# Single changes to a minibinder against a bacterial GIY-YIG domain-containing protein

Target sequence: MNAESEEATLWLLYLVRTAEGSLYTGVTTDVQRRFAEHENKDKKNKGAKALRGKGPLQLVFKIVVGNRSAALKLEYRVKQLSRAQKEQLIGLSTDLEEFEKWLQGK

Starting binder, 70 residues: SAEEQETRDIIEILKYILRNAIAKGEKEYARKLRKLLNMILEAIRRGKSYEEIEDLVDQFMAVVHEHQGN

The two are predicted to dock like this:
């Protein structure tokens, strides 16, 4: 089975919910690999320190962004949101234009 | 090149975040961010692997998350 290899590297923004209910925002080129690293089931400790020992984890949002700089900009904006705003975000469409318009209203 | 421009764009975003921390007087937070930014700049200068640079950028953004999300 072909992994989804792309010539251009696309970055995604995602949110992970911890067992305690907190929300972690990140960006990556491969959400499935990064989430597995955060889950740390193979005990290789490749995931974020902030998520270590916080399982079970749940991937609750992902959206394709574009290049690394665009993703970092959105990550910073999302990290500044309140908890309630992040909960609203999780229910949004995965259309980037619609997502960015929603962010501008915050 | 496009890659060089994206690298500059990333660095400018990280610098912007650091300047905001400094302007707010958040000295320990700013110190952590500057240390990581300096490590990122050095890794770029030395031609370190994409993975090493990305890991450092991830560490920078993890500090941002902890400061805002704790």
């Amino acid at each position: 089975m072909n992994a989804e290899s792309e010539e251009a590297t696309l970055w995604l923004l995602y949110l992970v919910r911890t067992a305690e209910g907190s929300l972690y925002t990140g960006v990556t080129t491969d959400v499935q690999r990064r989430f597995a690293e955060h889950e740390n089931k193979d005990k290789k400790n490749k995931g974020a320190k902030a998520l270590r020992g916080k399982g079970p984890l749940q991937l609750v949002f992902k959206i394709v962004v574009g290049n690394r700089s665009a993703a970092l900009k959105l990550e910073y904006r999302v990290k500044q949101l309140s908890r309630a705003q992040k909960e609203q975000l999780i229910g949004l469409s995965t259309d980037l234009e619609e997502f960015e318009k929603w962010l501008q209203g915050k | 090149s496009a890659e060089e421009q994206e690298t500059r764009d990333i660095i400018e975003i990280l610098k912007y975040i650091l300047r905001n921390a400094i302007a707010k007087g958040e000295k320990e937070y700013a110190r952590k961010l500057r240390k990581l930014l300096n490590m990122i700049l050095e890794a770029i200068r030395r031609g370190k692997s994409y993975e090493e640079i990305e890991d450092l950028v991830d560490q920078f953004m993890a500090v941002v998350h902890e400061h805002q999300g704790n």

The site on this GIY-YIG domain-containing protein centres on a helical stretch from target R68 to K79. Along binder helix 1, E6 sits against target N67 and hydrogen-bonds to the backbone of target R68 and S69. Binder I10 and I13 cover target S69 and L72, with I13 also reaching target K73, while binder Y16, I17 and N20 gather around target Y76. From binder helix 3, V57 and D58 meet target R68, M61 meets target L72, and Q68 meets target K79.

All structures and binding outcomes here are computed, and none has been tested experimentally. Each step makes one change to the incumbent, the best binder so far.

## Step 1: M61->W

The computed result for M61->W is weaker binding. Methionine lies against target L72, whereas the tryptophan variant cannot be placed reliably. A rigid double ring probably fits poorly where a flexible chain sat, and M61 stays.

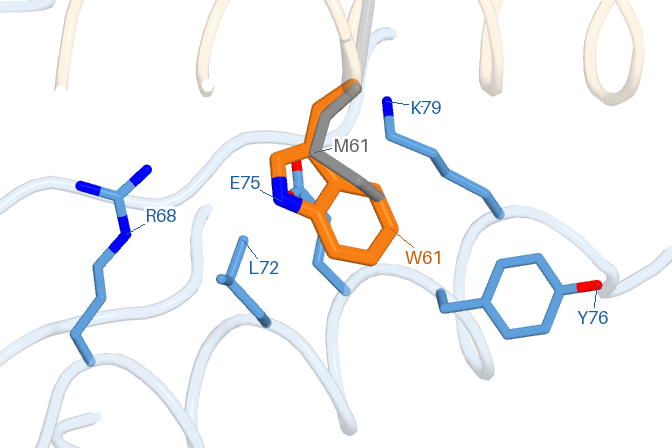
M61->W overlaid on the incumbent's pose near target L72, E75 and Y76, with the old side chain gray, the new one orange and target residues blue. Throughout, dashed lines are the polar contacts of just the one model drawn; only those that persist from model to model count as bonds in the text.

## Step 2: H65->R

Judged against the incumbent, the H65->R variant's predicted hold on the target is firmer. Histidine, on helix 3, only grazes target Y24 and K79, while arginine forms a salt bridge with target E75. Its longer reach and dependable positive charge likely explain the gain. R65 is carried forward.

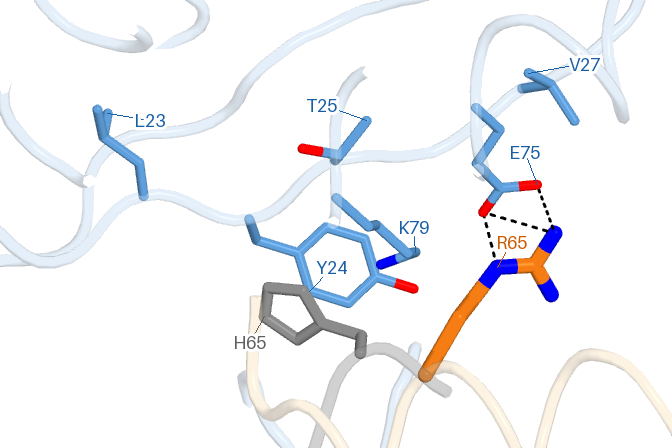
H65->R with target Y24, E75 and K79.

## Step 3: I17->P

The modelled effect of I17->P on binding is strongly negative. Isoleucine rests on target Y76, and with proline no dependable pose emerges. Proline offers less nonpolar surface and lacks a backbone NH, so it may disturb both that contact and helix 1.

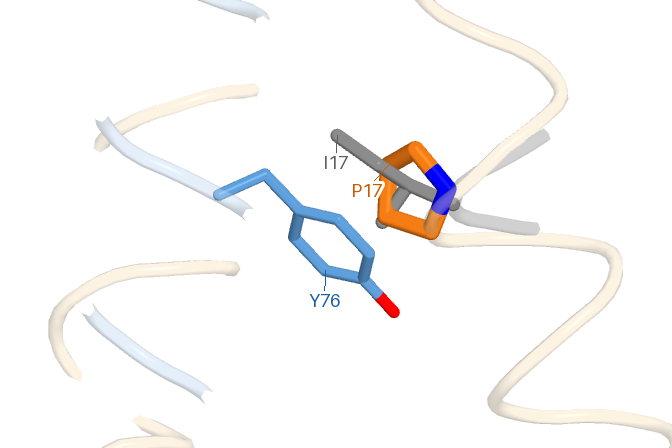
I17->P laid onto the incumbent's pose beside target Y76.

## Step 4: N20->F

With N20->F, predicted binding suffers. Asparagine's hydrogen bond to target Y76 gives way to nonpolar contact with the same residue, and binder N70 loses a backbone hydrogen bond to target K79. The polar link appears to be worth more here than an added ring.

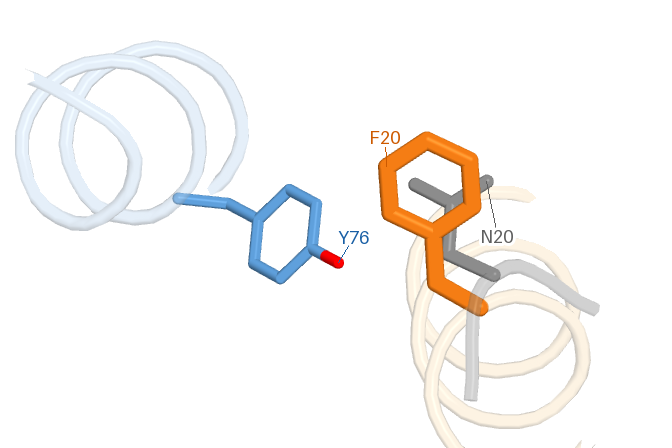
N20->F beside target Y76.

## Step 5: D9->Y

D9->Y weakens predicted affinity for the target. Aspartate and tyrosine alike only brush target S69 from this helix 1 position, so the contacts do not explain the loss.

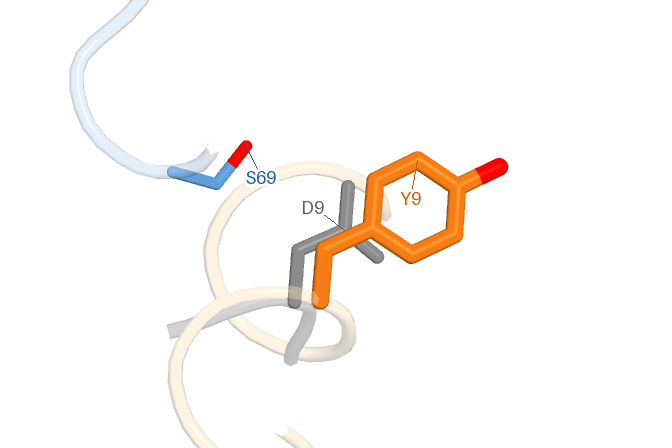
D9->Y beside target S69.

## Step 6: D58->Y

D58->Y is predicted to be highly unfavorable for binding. Aspartate makes a salt bridge with target R68, and the tyrosine variant's placement is uncertain. A bulky neutral ring cannot supply that charge pair, which may help anchor helix 3.

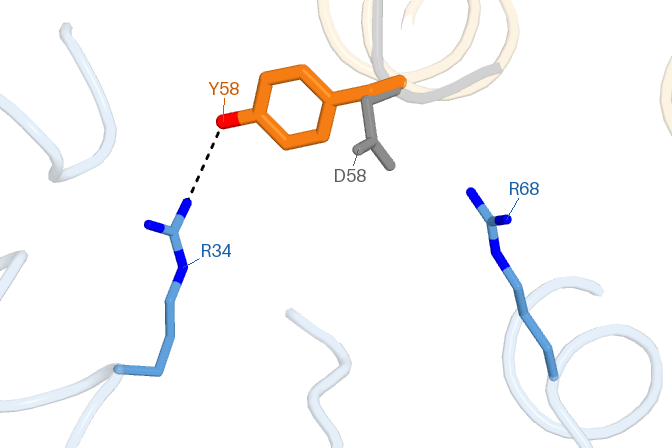
D58->Y with target R34 and R68.

## Step 7: M61->K

For M61->K, the computation gives much weaker binding. The incumbent's methionine touches target L72, but the lysine variant has no well-defined pose. Lysine is similarly long and flexible, so the likely cost is bringing a charge against a nonpolar surface.

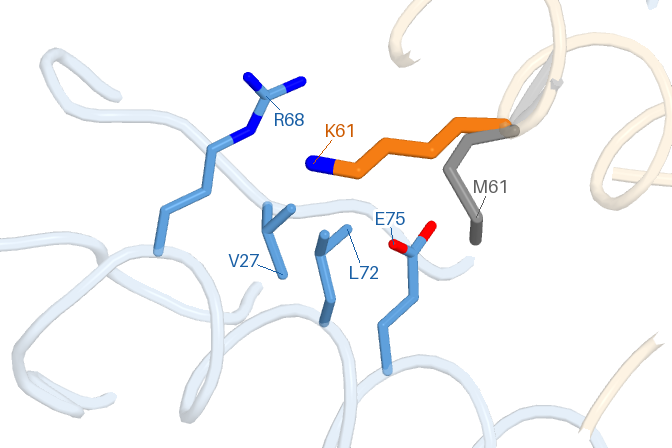
M61->K overlaid on the incumbent's pose near target V27, R68, L72 and E75.

## Step 8: I17->L

Compared with the incumbent, the I17->L variant's modelled hold is far looser. No trustworthy pose shows whether leucine keeps isoleucine's contact with target Y76. The two share size and hydrophobic character but branch differently, which suggests that exact shape matters here.

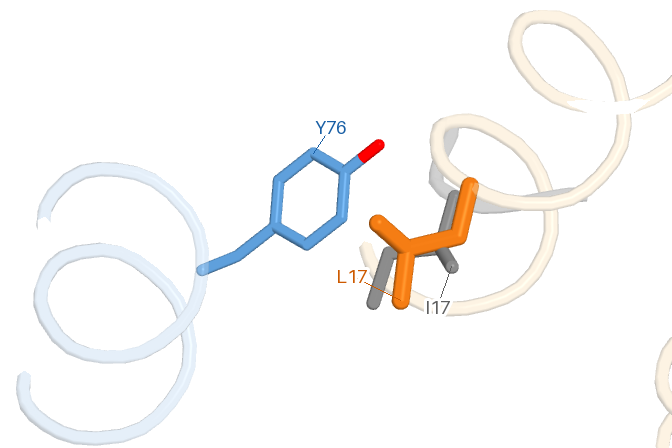
I17->L laid onto the incumbent's pose beside target Y76.

## Step 9: E6->G

The expected effect of binder E6->G on binding is negative. Glutamate contacts target N67 and hydrogen-bonds to the backbone of target R68 and S69, while the glycine variant's position is unresolved. A carboxylate suits the exposed NH groups at the start of a helix. Glycine offers no substitute and may also loosen the binder's own helix.

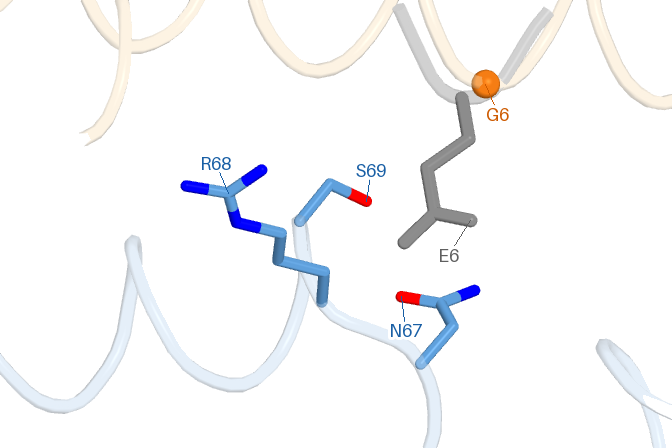
Binder E6->G with target N67, R68 and S69.

## Step 10: I10->Y

With I10->Y, computed binding suffers badly. In the incumbent, isoleucine nestles against target R68, S69 and L72, and with tyrosine no convincing arrangement is found. The space is probably too tight for an aromatic ring.

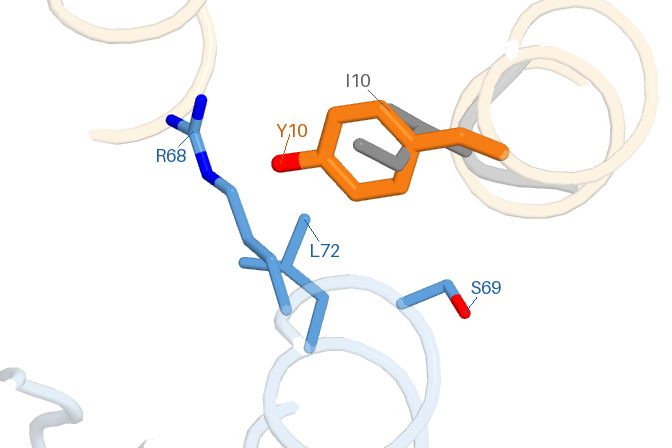
I10->Y overlaid on the incumbent's pose near target R68, S69 and L72.

## Step 11: E3->R

E3->R greatly improves predicted affinity. Glutamate, near the start of helix 1, has no lasting contact with the target. Arginine hydrogen-bonds to the backbone of target A3 and lies against target E7, forming a salt bridge, although binder N70 loses its backbone hydrogen bond to target K79.

This end of the target is acidic, so removing a negative charge may matter as much as any new contact. R3 joins R65 in the incumbent.

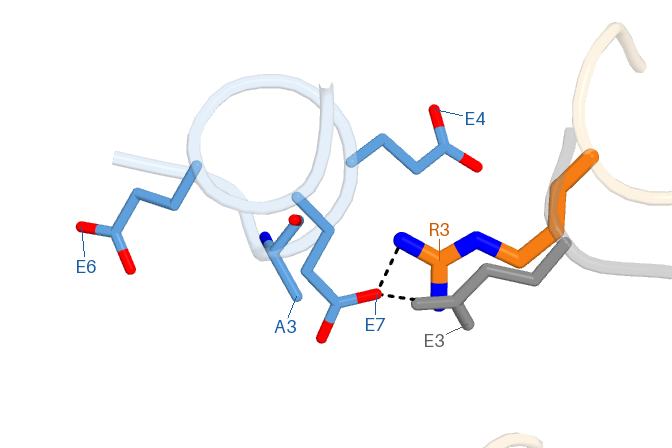
Binder E3->R with target A3, E4, E6 and E7.

## Step 12: M61->Y

M61->Y is modelled as very unfavorable for binding. Tyrosine keeps the contact with target L72 and adds a hydrogen bond to its backbone. However, binder E6 no longer rests on target N67, nor binder V57 on target R68. As with tryptophan, the ring seems too bulky, here apparently displacing other parts of the interface.

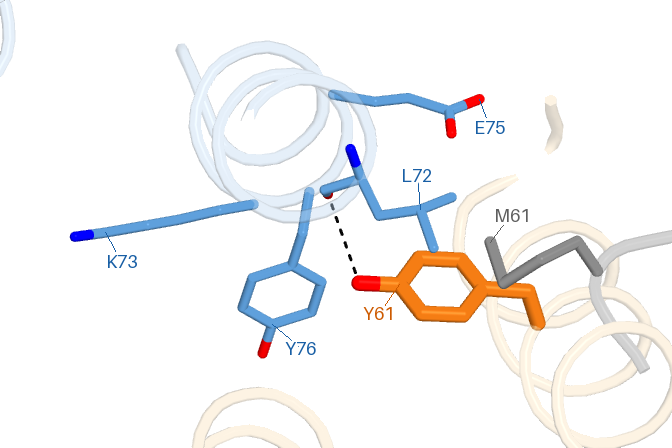
M61->Y with target L72, K73, E75 and Y76.

## Step 13: I10->W

Computed binding for I10->W is much weaker. Isoleucine's fit against target R68, S69 and L72 is replaced by an uncertain pose. Together with the tyrosine result, this points to a site that needs a compact side chain.

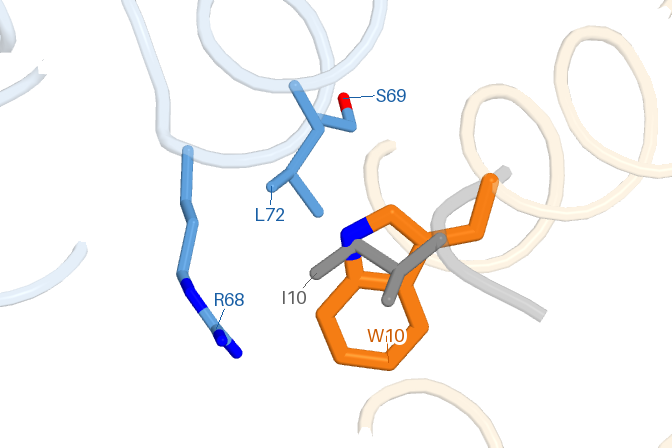
I10->W with target R68, S69 and L72.

## Step 14: Y16->E

Against the incumbent, the Y16->E variant's predicted hold is looser. Tyrosine leans on target Y76, whereas glutamate finds no stable partner. Binder N70 regains its backbone hydrogen bond to target K79, and binder R65 no longer sits near that lysine's like charge. Neither shift appears to make up for the lost ring contact.

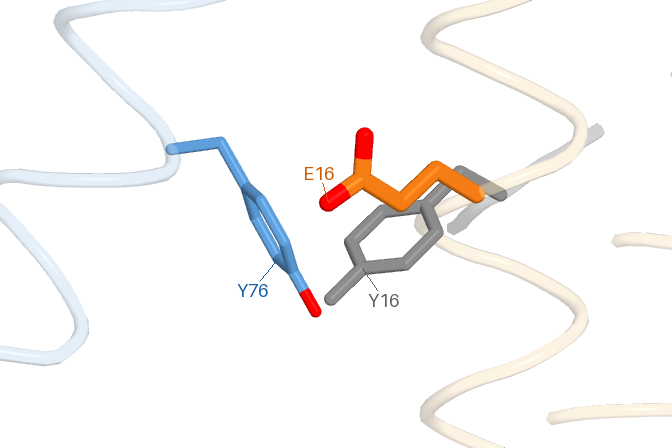
Y16->E beside target Y76.

## Step 15: Y16->I

The computed effect of Y16->I on binding is negative. Isoleucine does not maintain the contact with target Y76, though the backbone hydrogen bond from binder N70 to target K79 returns. Hydrophobicity alone seems insufficient, perhaps because isoleucine lacks the ring's reach and flat face.

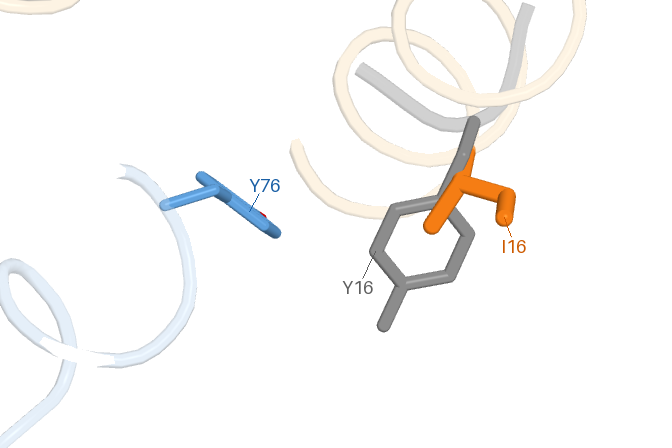
Y16->I beside target Y76.

## Step 16: Y16->R

With Y16->R, modelled binding suffers severely. Arginine gives up the contact with target Y76 and makes no persistent replacement, while binder R65 is no longer close to target K79. Losing the aromatic pairing plausibly hurts all three variants at this position, but the contacts leave arginine's larger penalty unexplained.

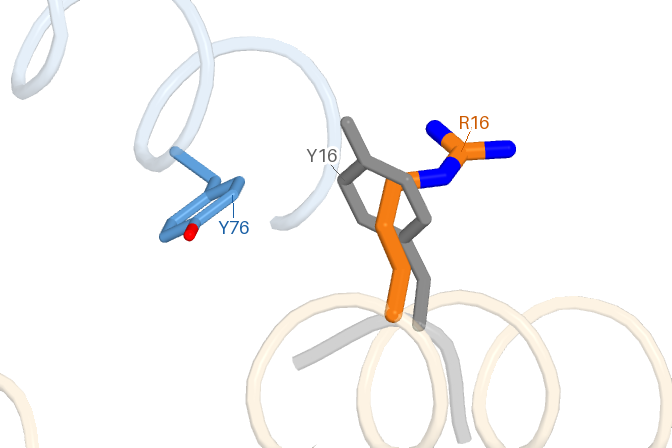
Y16->R beside target Y76.

## Step 17: Q68->M

Q68->M markedly improves expected affinity. Glutamine, at the end of helix 3, lies against target K79 alone, while methionine reaches target Y76 as well. The close approach of like charges between binder R65 and target K79 also disappears. A flexible nonpolar chain probably suits the surface formed by the tyrosine ring and the lysine's hydrocarbon stem. M68 is carried forward.

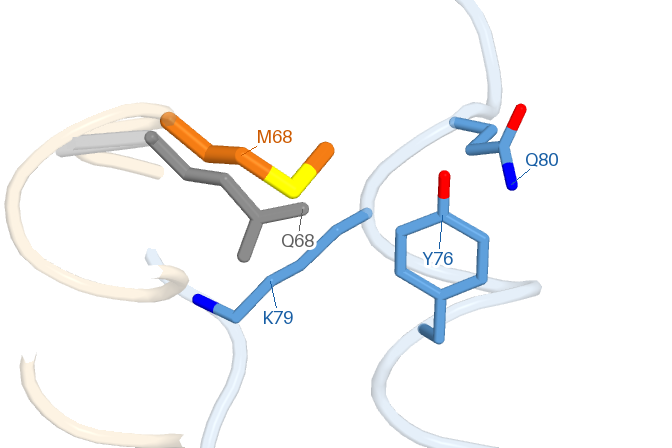
Binder Q68->M with target Y76, K79 and Q80.

## Step 18: R3->Y

R3->Y is predicted to be roughly neutral for binding. In this incumbent, arginine forms its salt bridge with target E6, and tyrosine holds no steady contact. The bridge thus looks dispensable, suggesting that the gain in step 11 owes much to removing glutamate. The incumbent keeps R3.

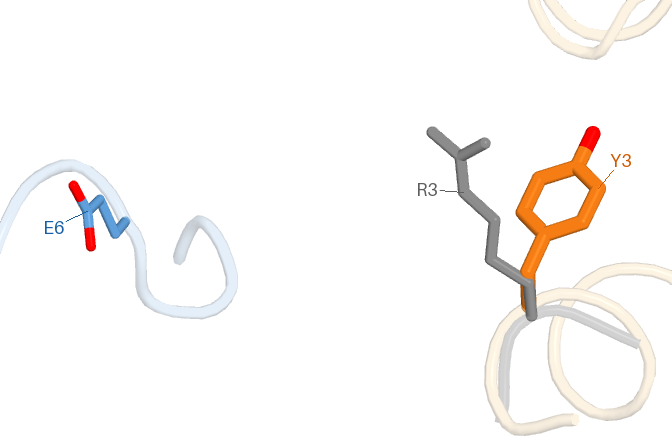
Binder R3->Y beside target E6.

## E3->R, H65->R and Q68->M together

The best design of the series carries these three changes. It has a confidently modelled interface and is predicted to bind far better than the start.

Final sequence: SAREQETRDIIEILKYILRNAIAKGEKEYARKLRKLLNMILEAIRRGKSYEEIEDLVDQFMAVVREHMGN

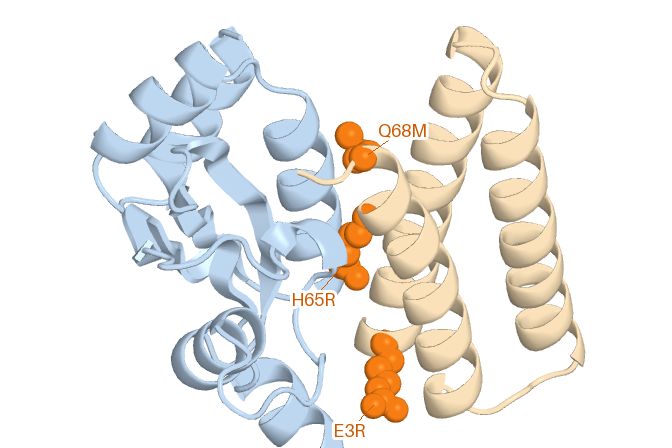
The whole final complex, with the target pale blue, the binder pale orange and the side chains changed by E3->R, H65->R and Q68->M as orange spheres.

## What the target wants

The predictions favor a closely fitted nonpolar core over target L72 and Y76. On the binder, that means isoleucine at 10 and 17, an aromatic ring at 16, and flexible methionine at 61 and 68. Binder I13 and V57 also line the interface but are not varied here.

Around that core, they favor matched polar partners: binder E6 for the backbone of target R68 and S69, N20 for target Y76, D58 for target R68, and R65 for target E75. At binder position 3, arginine and tyrosine serve about equally.

They argue against glutamate at binder position 3, rings at 10 or 61, lysine at 61, and proline or even leucine at 17. Tyrosine at 9 is also disfavored, as is giving up the ring at 16 or the polar contacts at 6, 20 and 58.